# Side-chain replacements in a minibinder against tetrahydropyridine-dicarboxylate N-acetyltransferase

The target was 2,3,4,5-tetrahydropyridine-2,6-dicarboxylate N-acetyltransferase. Its site combined strands, loops and a helical segment, with a largely nonpolar surface bordered by arginines.

Target sequence: MWFGAVLRGDNEPITIGEESNVQDGSVLHTDPGFALTVGSRVTIGHQAMLHGCTVGEGSLIGIQAVILNGARIGRNCLVGAGALVTEGKQFPDGVLIVGSPARVVRELDAQAIAAMHANTQHYVERAKRFAHELQLIHS

Starting binder, 94 residues: QSYREQVEEFLEEVLEALGESGSVDELQSAVDDFAADVFMLALGSEEGQLLISRYFNQKMDVIENTPDLEEIRERLMELAEELAEELIEILESQ

Here is the predicted structure of the unmutated complex.
Amino acid sequence: MWFGAVLRGDNEPITIGEESNVQDGSVLHTDPGFALTVGSRVTIGHQAMLHGCTVGEGSLIGIQAVILNGARIGRNCLVGAGALVTEGKQFPDGVLIVGSPARVVRELDAQAIAAMHANTQHYVERAKRFAHELQLIHS
Amino acid sequence: QSYREQVEEFLEEVLEALGESGSVDELQSAVDDFAADVFMLALGSEEGQLLISRYFNQKMDVIENTPDLEEIRERLMELAEELAEELIEILESQ
């Protein structure tokens, strides 16, 4: 089951595109004036915190990464594990972003981006299998 | 090519680049290239990714808090060697 819906709360909407996955312990939150938008085919690793930010399609958000209000992660980015993306930081498409505070380390080549997409596709296939098995249990 | 062979090849490259660097900016560029290479190798390893990020932050601490270029070089070489050994152990165990 995959999200392609806009979530609306007391503050601002949370939108998560199709075939994206949000792994255990992650927190997705908003503040007034700071909607949260996650594109399609994004992996959000375990215990990540996304707060009022934008994440482009095909990006991989590493485990325990923190992305704060107004920050923008482009398409096909890799945010390294434990990175701190501070408020309002803007990152272009196709870059490796690492550190606390985070910075661009390198541009990602086509092979790196393909590996990231394969990683996300792996989670997509696991989620489909789990949903099927859950249906069998409840039948 | 085993994880040990791949990481050791990256390690050899970064140690050579660190030895040839004449500025803090060049030293940082060499370590950043190493971090990028091993991040891609560790893409399927959560523990490996966390290890690499911790070493990246330690590298920033060295650069920011160490005034002497030769001391920065030596500490960065030590950090790269430590990361390589620990990362090999993680990747081979998974």

In the starting design, binder helix 2 formed salt bridges from D32 to target R103 and from D33 and D37 to target R106. Binder F39, M40 and L43 covered nonpolar surface, as did L50 and F56 on helix 3, while binder S53 and N57 hydrogen-bonded to the target backbone.

All structures and binding changes described here were computed, not observed experimentally. Each round applied replacements to the baseline, the best design up to that point, and was compared with it.

## Round 1: N57L

Binder N57, on helix 3, hydrogen-bonded to the backbone of target S100. Its replacement by leucine was predicted to diminish binding. The variant could not be placed reliably, so its contacts were unknown. Leucine has no polar side-chain group, and the loss of that hydrogen bond was a plausible cause.

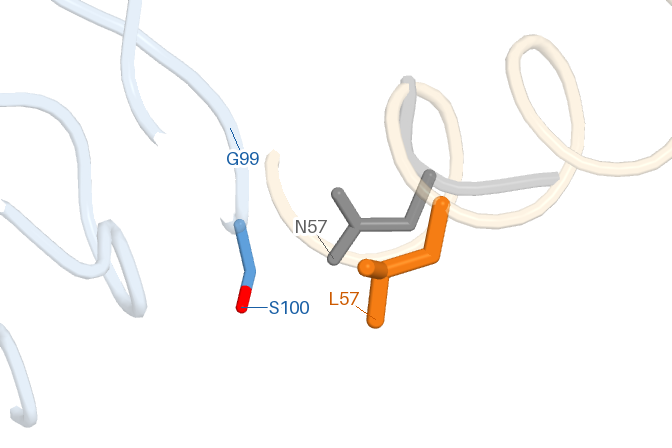
N57L overlaid on the earlier pose near target G99 and S100, with the old side chain gray, the new one orange and target residues blue. In every panel, a dashed line is a polar contact in that particular model; the description keeps to bonds found in a majority of the models.

## Round 2: Y3D

Binder Y3, on helix 1, had no persistent target contact. Aspartate there outperformed tyrosine in silico and entered the baseline. It made no persistent contact either, so the interface did not explain the gain.

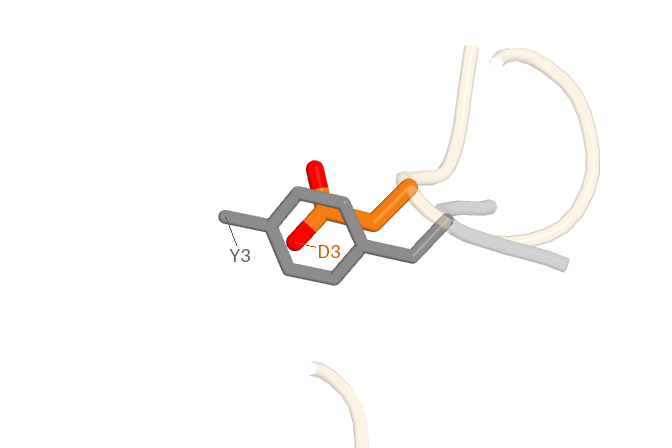
Y3D, with no target residue near enough to draw.

## Round 3: Q28E

Binder Q28, on helix 2, only grazed target R103. The glutamate variant was inferior by the score and was dropped. E28 still only grazed that arginine, while the binder shifted and its D33 lost both a salt bridge and a backbone hydrogen bond to target R106. These losses may have outweighed new packing along helix 3.

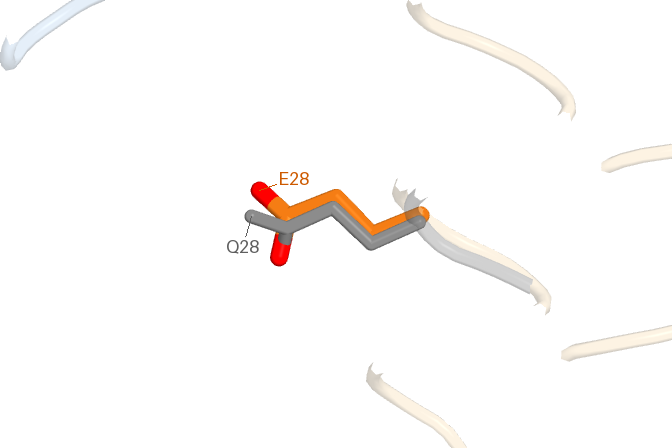
Q28E, with the old binder overlaid on the new pose and no target residue in range.

## Round 4: F39Y

Binder F39, on helix 2, rested against target G80. Tyrosine was predicted to boost binding and was carried forward. Its ring kept that contact, added packing against target L78, and Y39 hydrogen-bonded to the backbone of target A81. The added hydroxyl probably supplied a polar anchor without sacrificing aromatic packing.

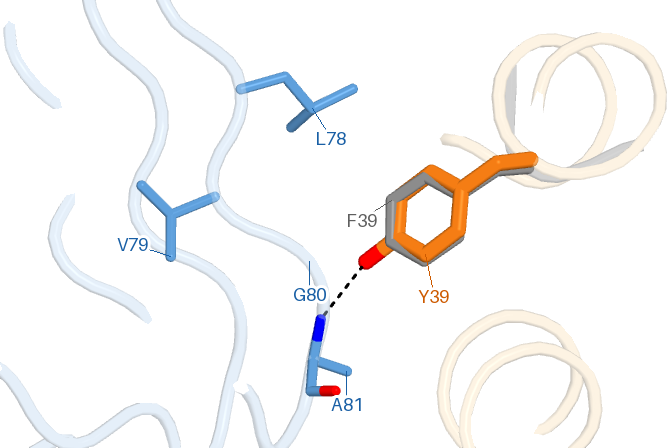
F39Y beside target L78, V79, G80 and A81.

## Round 5: M40F

Phenylalanine replaced binder M40, which lay against target L78 and A112. This variant underperformed in silico, although the ring kept both contacts and also reached target L108 and M116. Flexible methionine may have fitted this surface with less strain than a rigid ring.

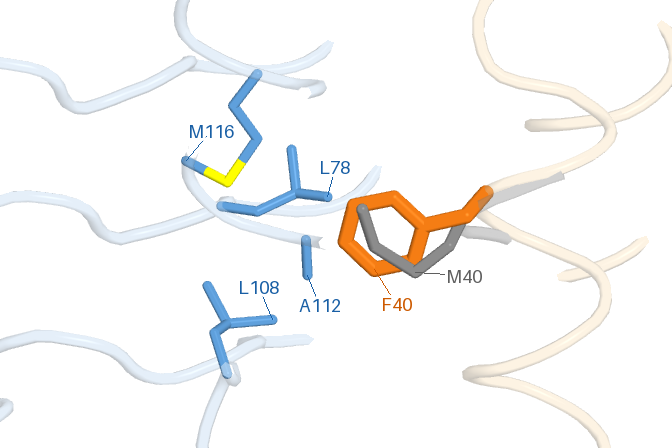
M40F among target L78, L108, A112 and M116.

## Round 6: D33T

Binder D33 held target R106 through a salt bridge and a backbone hydrogen bond. Threonine was predicted to diminish binding sharply. T33 leaned on target V105 instead, and in the shifted pose binder A36 left target R106 and binder Y39 left target L78. Threonine branches close to the backbone, which may have unsettled the seating of helix 2.

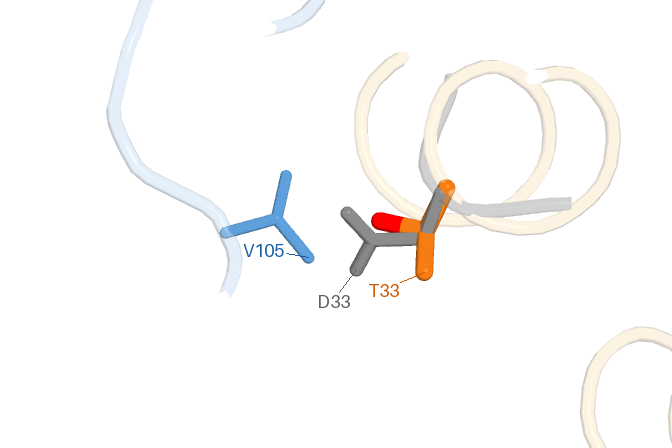
D33T near target V105, with the old binder overlaid on the new pose.

## Round 7: A35I

Binder A35, on helix 2, made no lasting target contact. Isoleucine was superior by the score and joined the baseline. It only brushed target V105, but binder E64 took over from D32 as the salt-bridge partner of target R103, and binder K59 no longer sat near that like charge. Binder D33 also lost its backbone hydrogen bond. The benefit may have been indirect, arising from a better arrangement of charges.

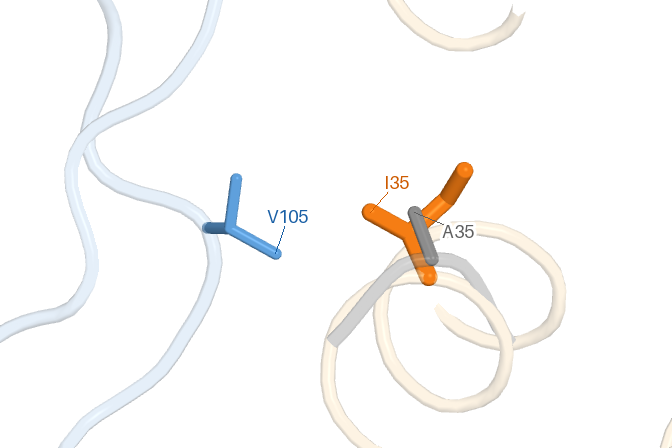
A35I near target V105.

## Round 8: Q1R

Arginine replaced Q1, at the binder's N-terminus, which had no stable target contact. Predicted binding was essentially unchanged, and the baseline stood. The arginine likewise found no partner on the target.

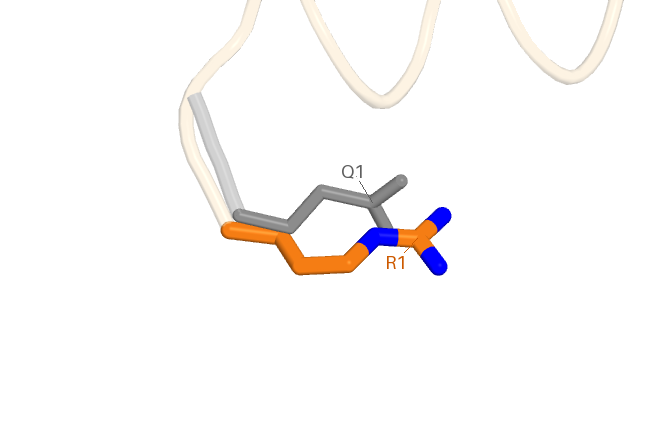
Q1R, with no target residue close enough to show.

## Round 9: S29A/D32F/D33N/Q58R

Binder D32 touched target V105 and binder D33 paired with target R106, whereas binder S29 and Q58 had no regular partners. The combination was far inferior by the score. The binder adopted a different pose, with its F32 against target G82, V98, G99 and S100, and little or no contact from the other new residues. Removing acidic groups beside the target's arginines while adding a large ring may have driven the move, but no single replacement could be blamed.

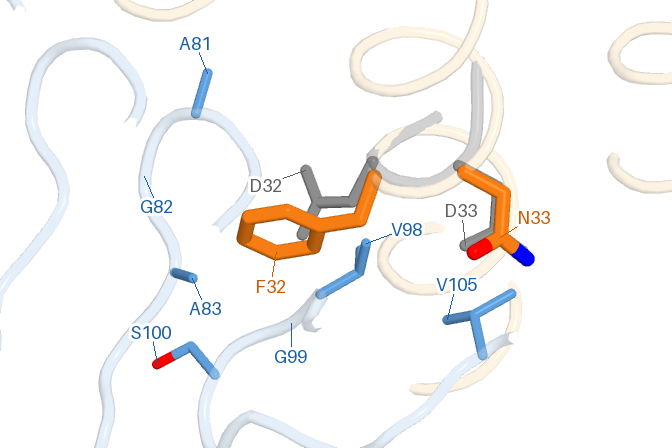
D32F and D33N near target G82, V98, G99, S100 and V105, with the old binder overlaid on the new pose.

## Round 10: Q28E

Q28E was tried again on the updated baseline, where binder Q28 had no persistent target contact. This time it performed about equally in silico and was not kept. E28 formed no lasting contact, so its charge apparently went unused.

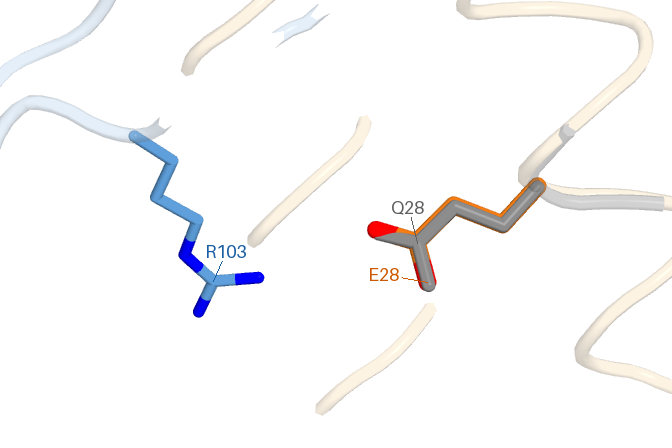
Q28E near target R103.

## Round 11: D32Y/D33A/D37P/E46M

Binder D32 lay against target V105, binder D33 and D37 paired with target R106, and binder E46 hydrogen-bonded to target H46 while touching target I63. Replacing all four was predicted to diminish binding greatly. No reliable pose emerged. Lost acidic groups and a helix-breaking proline were plausible causes, though their effects could not be separated.

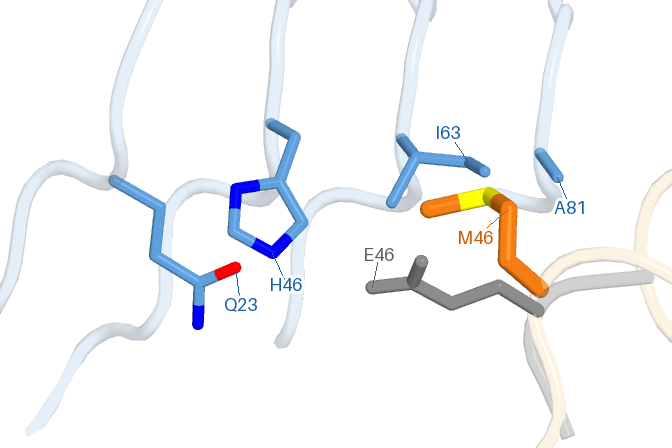
E46M overlaid on the earlier pose near target Q23, H46, I63 and A81.

## Round 12: E46R

This replacement reversed the charge of binder E46, the partner of target H46 and I63. It underperformed the baseline in silico. Arginine retained both the hydrogen bond and the packing, so the contacts did not account for the decline. Positive charge or extra length may have been unfavorable there.

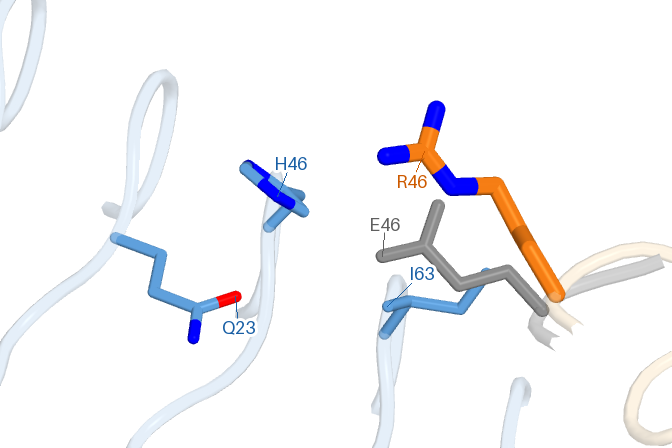
E46R beside target Q23, H46 and I63.

## Round 13: M40I/L43F/Q49A/E64M

Binder M40 and L43 touched target A112 and A115, respectively, binder Q49 grazed target A81, and binder E64 paired with target R103. The variant was roughly level with the baseline by the score and was not adopted. I40 added target L108, and F43 spread onto target L60, L78, M116 and N119, but M64 lost the salt bridge. Broader packing and lost charge pairing may have offset each other.

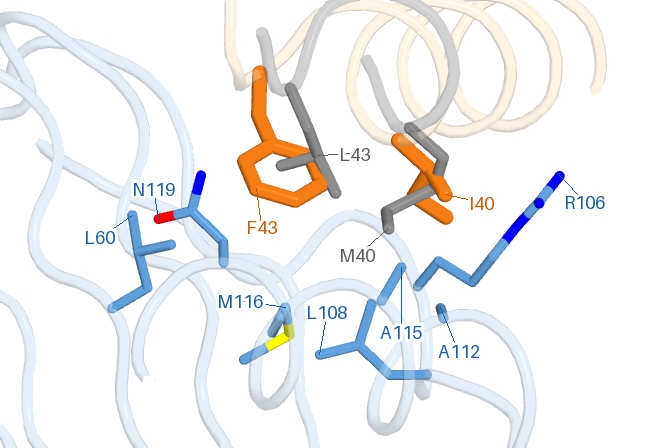
L43F and M40I near target L60, L108, A112, A115, M116 and N119.

## Round 14: Q28E/D33N/K59M/L69M

Of these four binder residues, only D33 had a steady partner, forming a salt bridge with target R106. The combination outperformed the baseline in silico, and all four replacements were carried forward.

E28 now lay along target R103 and formed a salt bridge with it, as did binder D32, while binder E64 let go. N33 exchanged the salt bridge to target R106 for a backbone hydrogen bond, and neither new methionine made lasting contact. Elsewhere, binder M40 reached target L108 and binder L43 gained a backbone hydrogen bond to target N119. Fuller engagement of target R103 may have helped, but the credit belonged to the set.

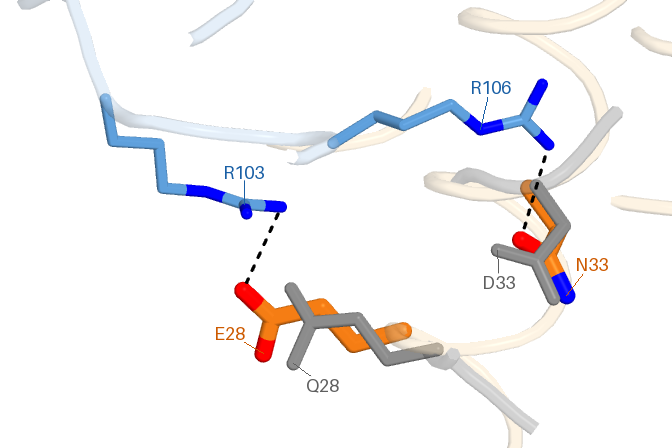
D33N and Q28E beside target R103 and R106.

## Round 15: S21A

Alanine replaced binder S21, a loop residue without a stable target contact. Predicted binding hardly moved, so serine stayed. A21 also remained off the interface, and binder M40 lost contact with target L108 at no evident cost.

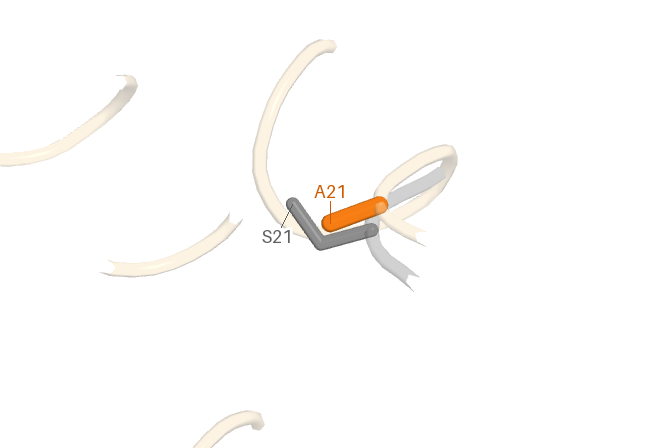
S21A, with no target residue within drawing range.

## Round 16: A36Q

Binder A36, on helix 2, sat against target R106. Glutamine underperformed in silico by a wide margin. Q36 kept that contact, reached target L96 and hydrogen-bonded to the backbone of target E107. However, target R106 switched from binder N33 and D37 to binder S29 and D32, and binder E28 stopped packing against target R103. The longer side chain probably crowded an arrangement for which alanine left room.

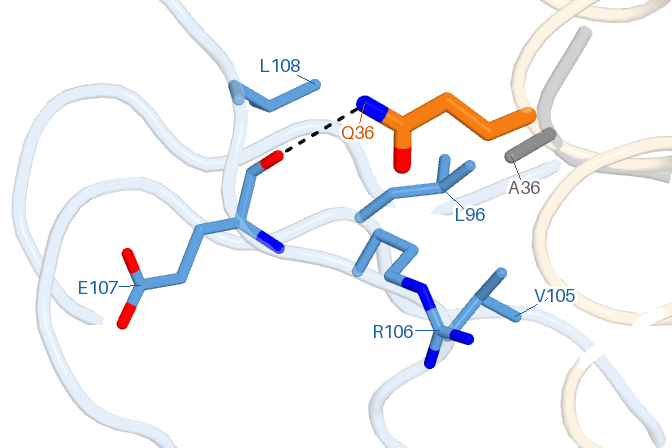
A36Q among target L96, V105, R106, E107 and L108.

## Round 17: S53D

Binder S53, on helix 3, hydrogen-bonded to the backbone of target A81. Aspartate was comparable by the score and was not retained. It rested against target A81 and G82 without the hydrogen bond, suggesting that the bond was dispensable or that packing compensated.

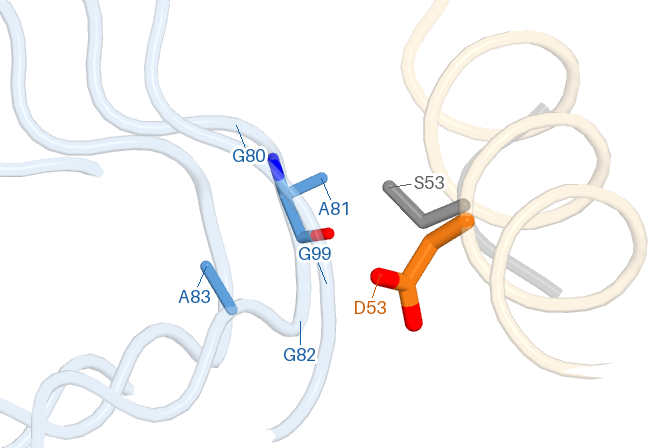
S53D near target G80, A81, G82, A83 and G99.

## Round 18: N33Y/D37S/E46L/M60E

Binder N33 and D37 held target R106 by a backbone hydrogen bond and a salt bridge, respectively. Binder E46 touched target I63, and binder M60 brushed target R103. Together, the replacements were predicted to diminish binding severely. Y33 merely lay against target R106, S37 made no lasting contact, and L46 stayed on target I63. E60 gained a salt bridge to target R103, but binder Y39, M40 and L43 each lost some packing. Losing the polar contacts to target R106 was a likely contributor, though it was not isolated.

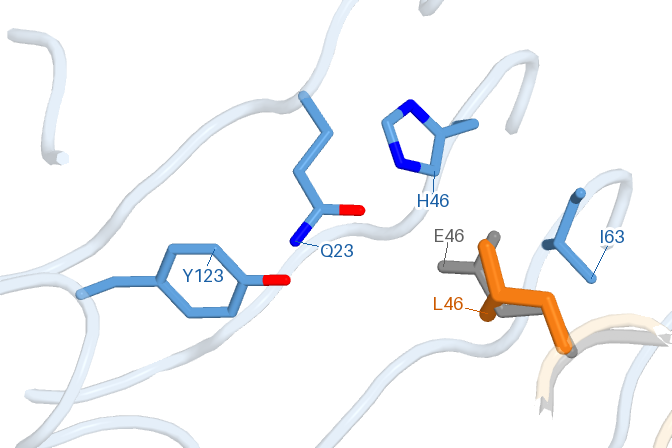
E46L near target Q23, H46, I63 and Y123.

## Final design: Y3D/Q28E/D33N/A35I/F39Y/K59M/L69M

The best design was the baseline from round 14, which was far superior to the starting binder by the score and had a confidently predicted interface.

Final sequence: QSDREQVEEFLEEVLEALGESGSVDELESAVDNFIADVYMLALGSEEGQLLISRYFNQMMDVIENTPDMEEIRERLMELAEELAEELIEILESQ

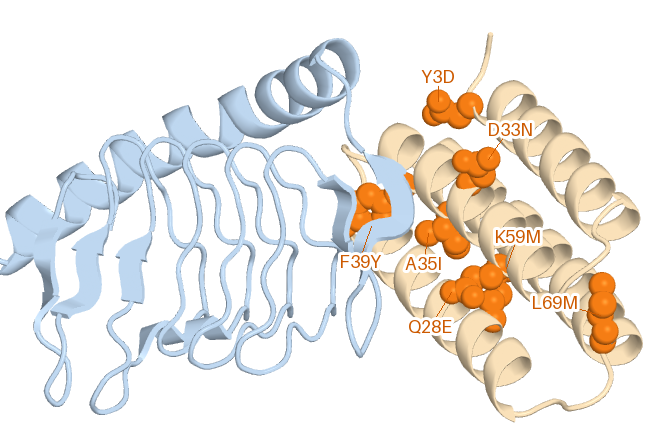
The whole final complex, with the target pale blue, the binder pale orange and side chains that differ from the start as orange spheres.

## What the predictions favored

The predictions favored acidic groups facing the target's arginines, with binder E28 and D32 at target R103 and binder D37 at target R106. Binder position 33 accommodated aspartate or asparagine, although N33 and E28 were part of a gain only in one combination. Small alanine suited binder position 36, while isoleucine at 35 and aspartate at 3 helped with little or no direct contact.

On the nonpolar surface, the preferred binder residues were tyrosine at 39, which both packed and hydrogen-bonded, and methionine at 40. Binder L43, L50 and F56 supplied further hydrophobic contact, though the last two were never varied. Glutamate was favored over arginine at binder position 46, and asparagine over leucine at 57.

The predictions argued against threonine at binder position 33, glutamine at 36, phenylalanine at 40 and combinations that stripped several acidic groups from the interface. Added contacts alone did not ensure better predicted binding, especially when they displaced the polar network around target R106.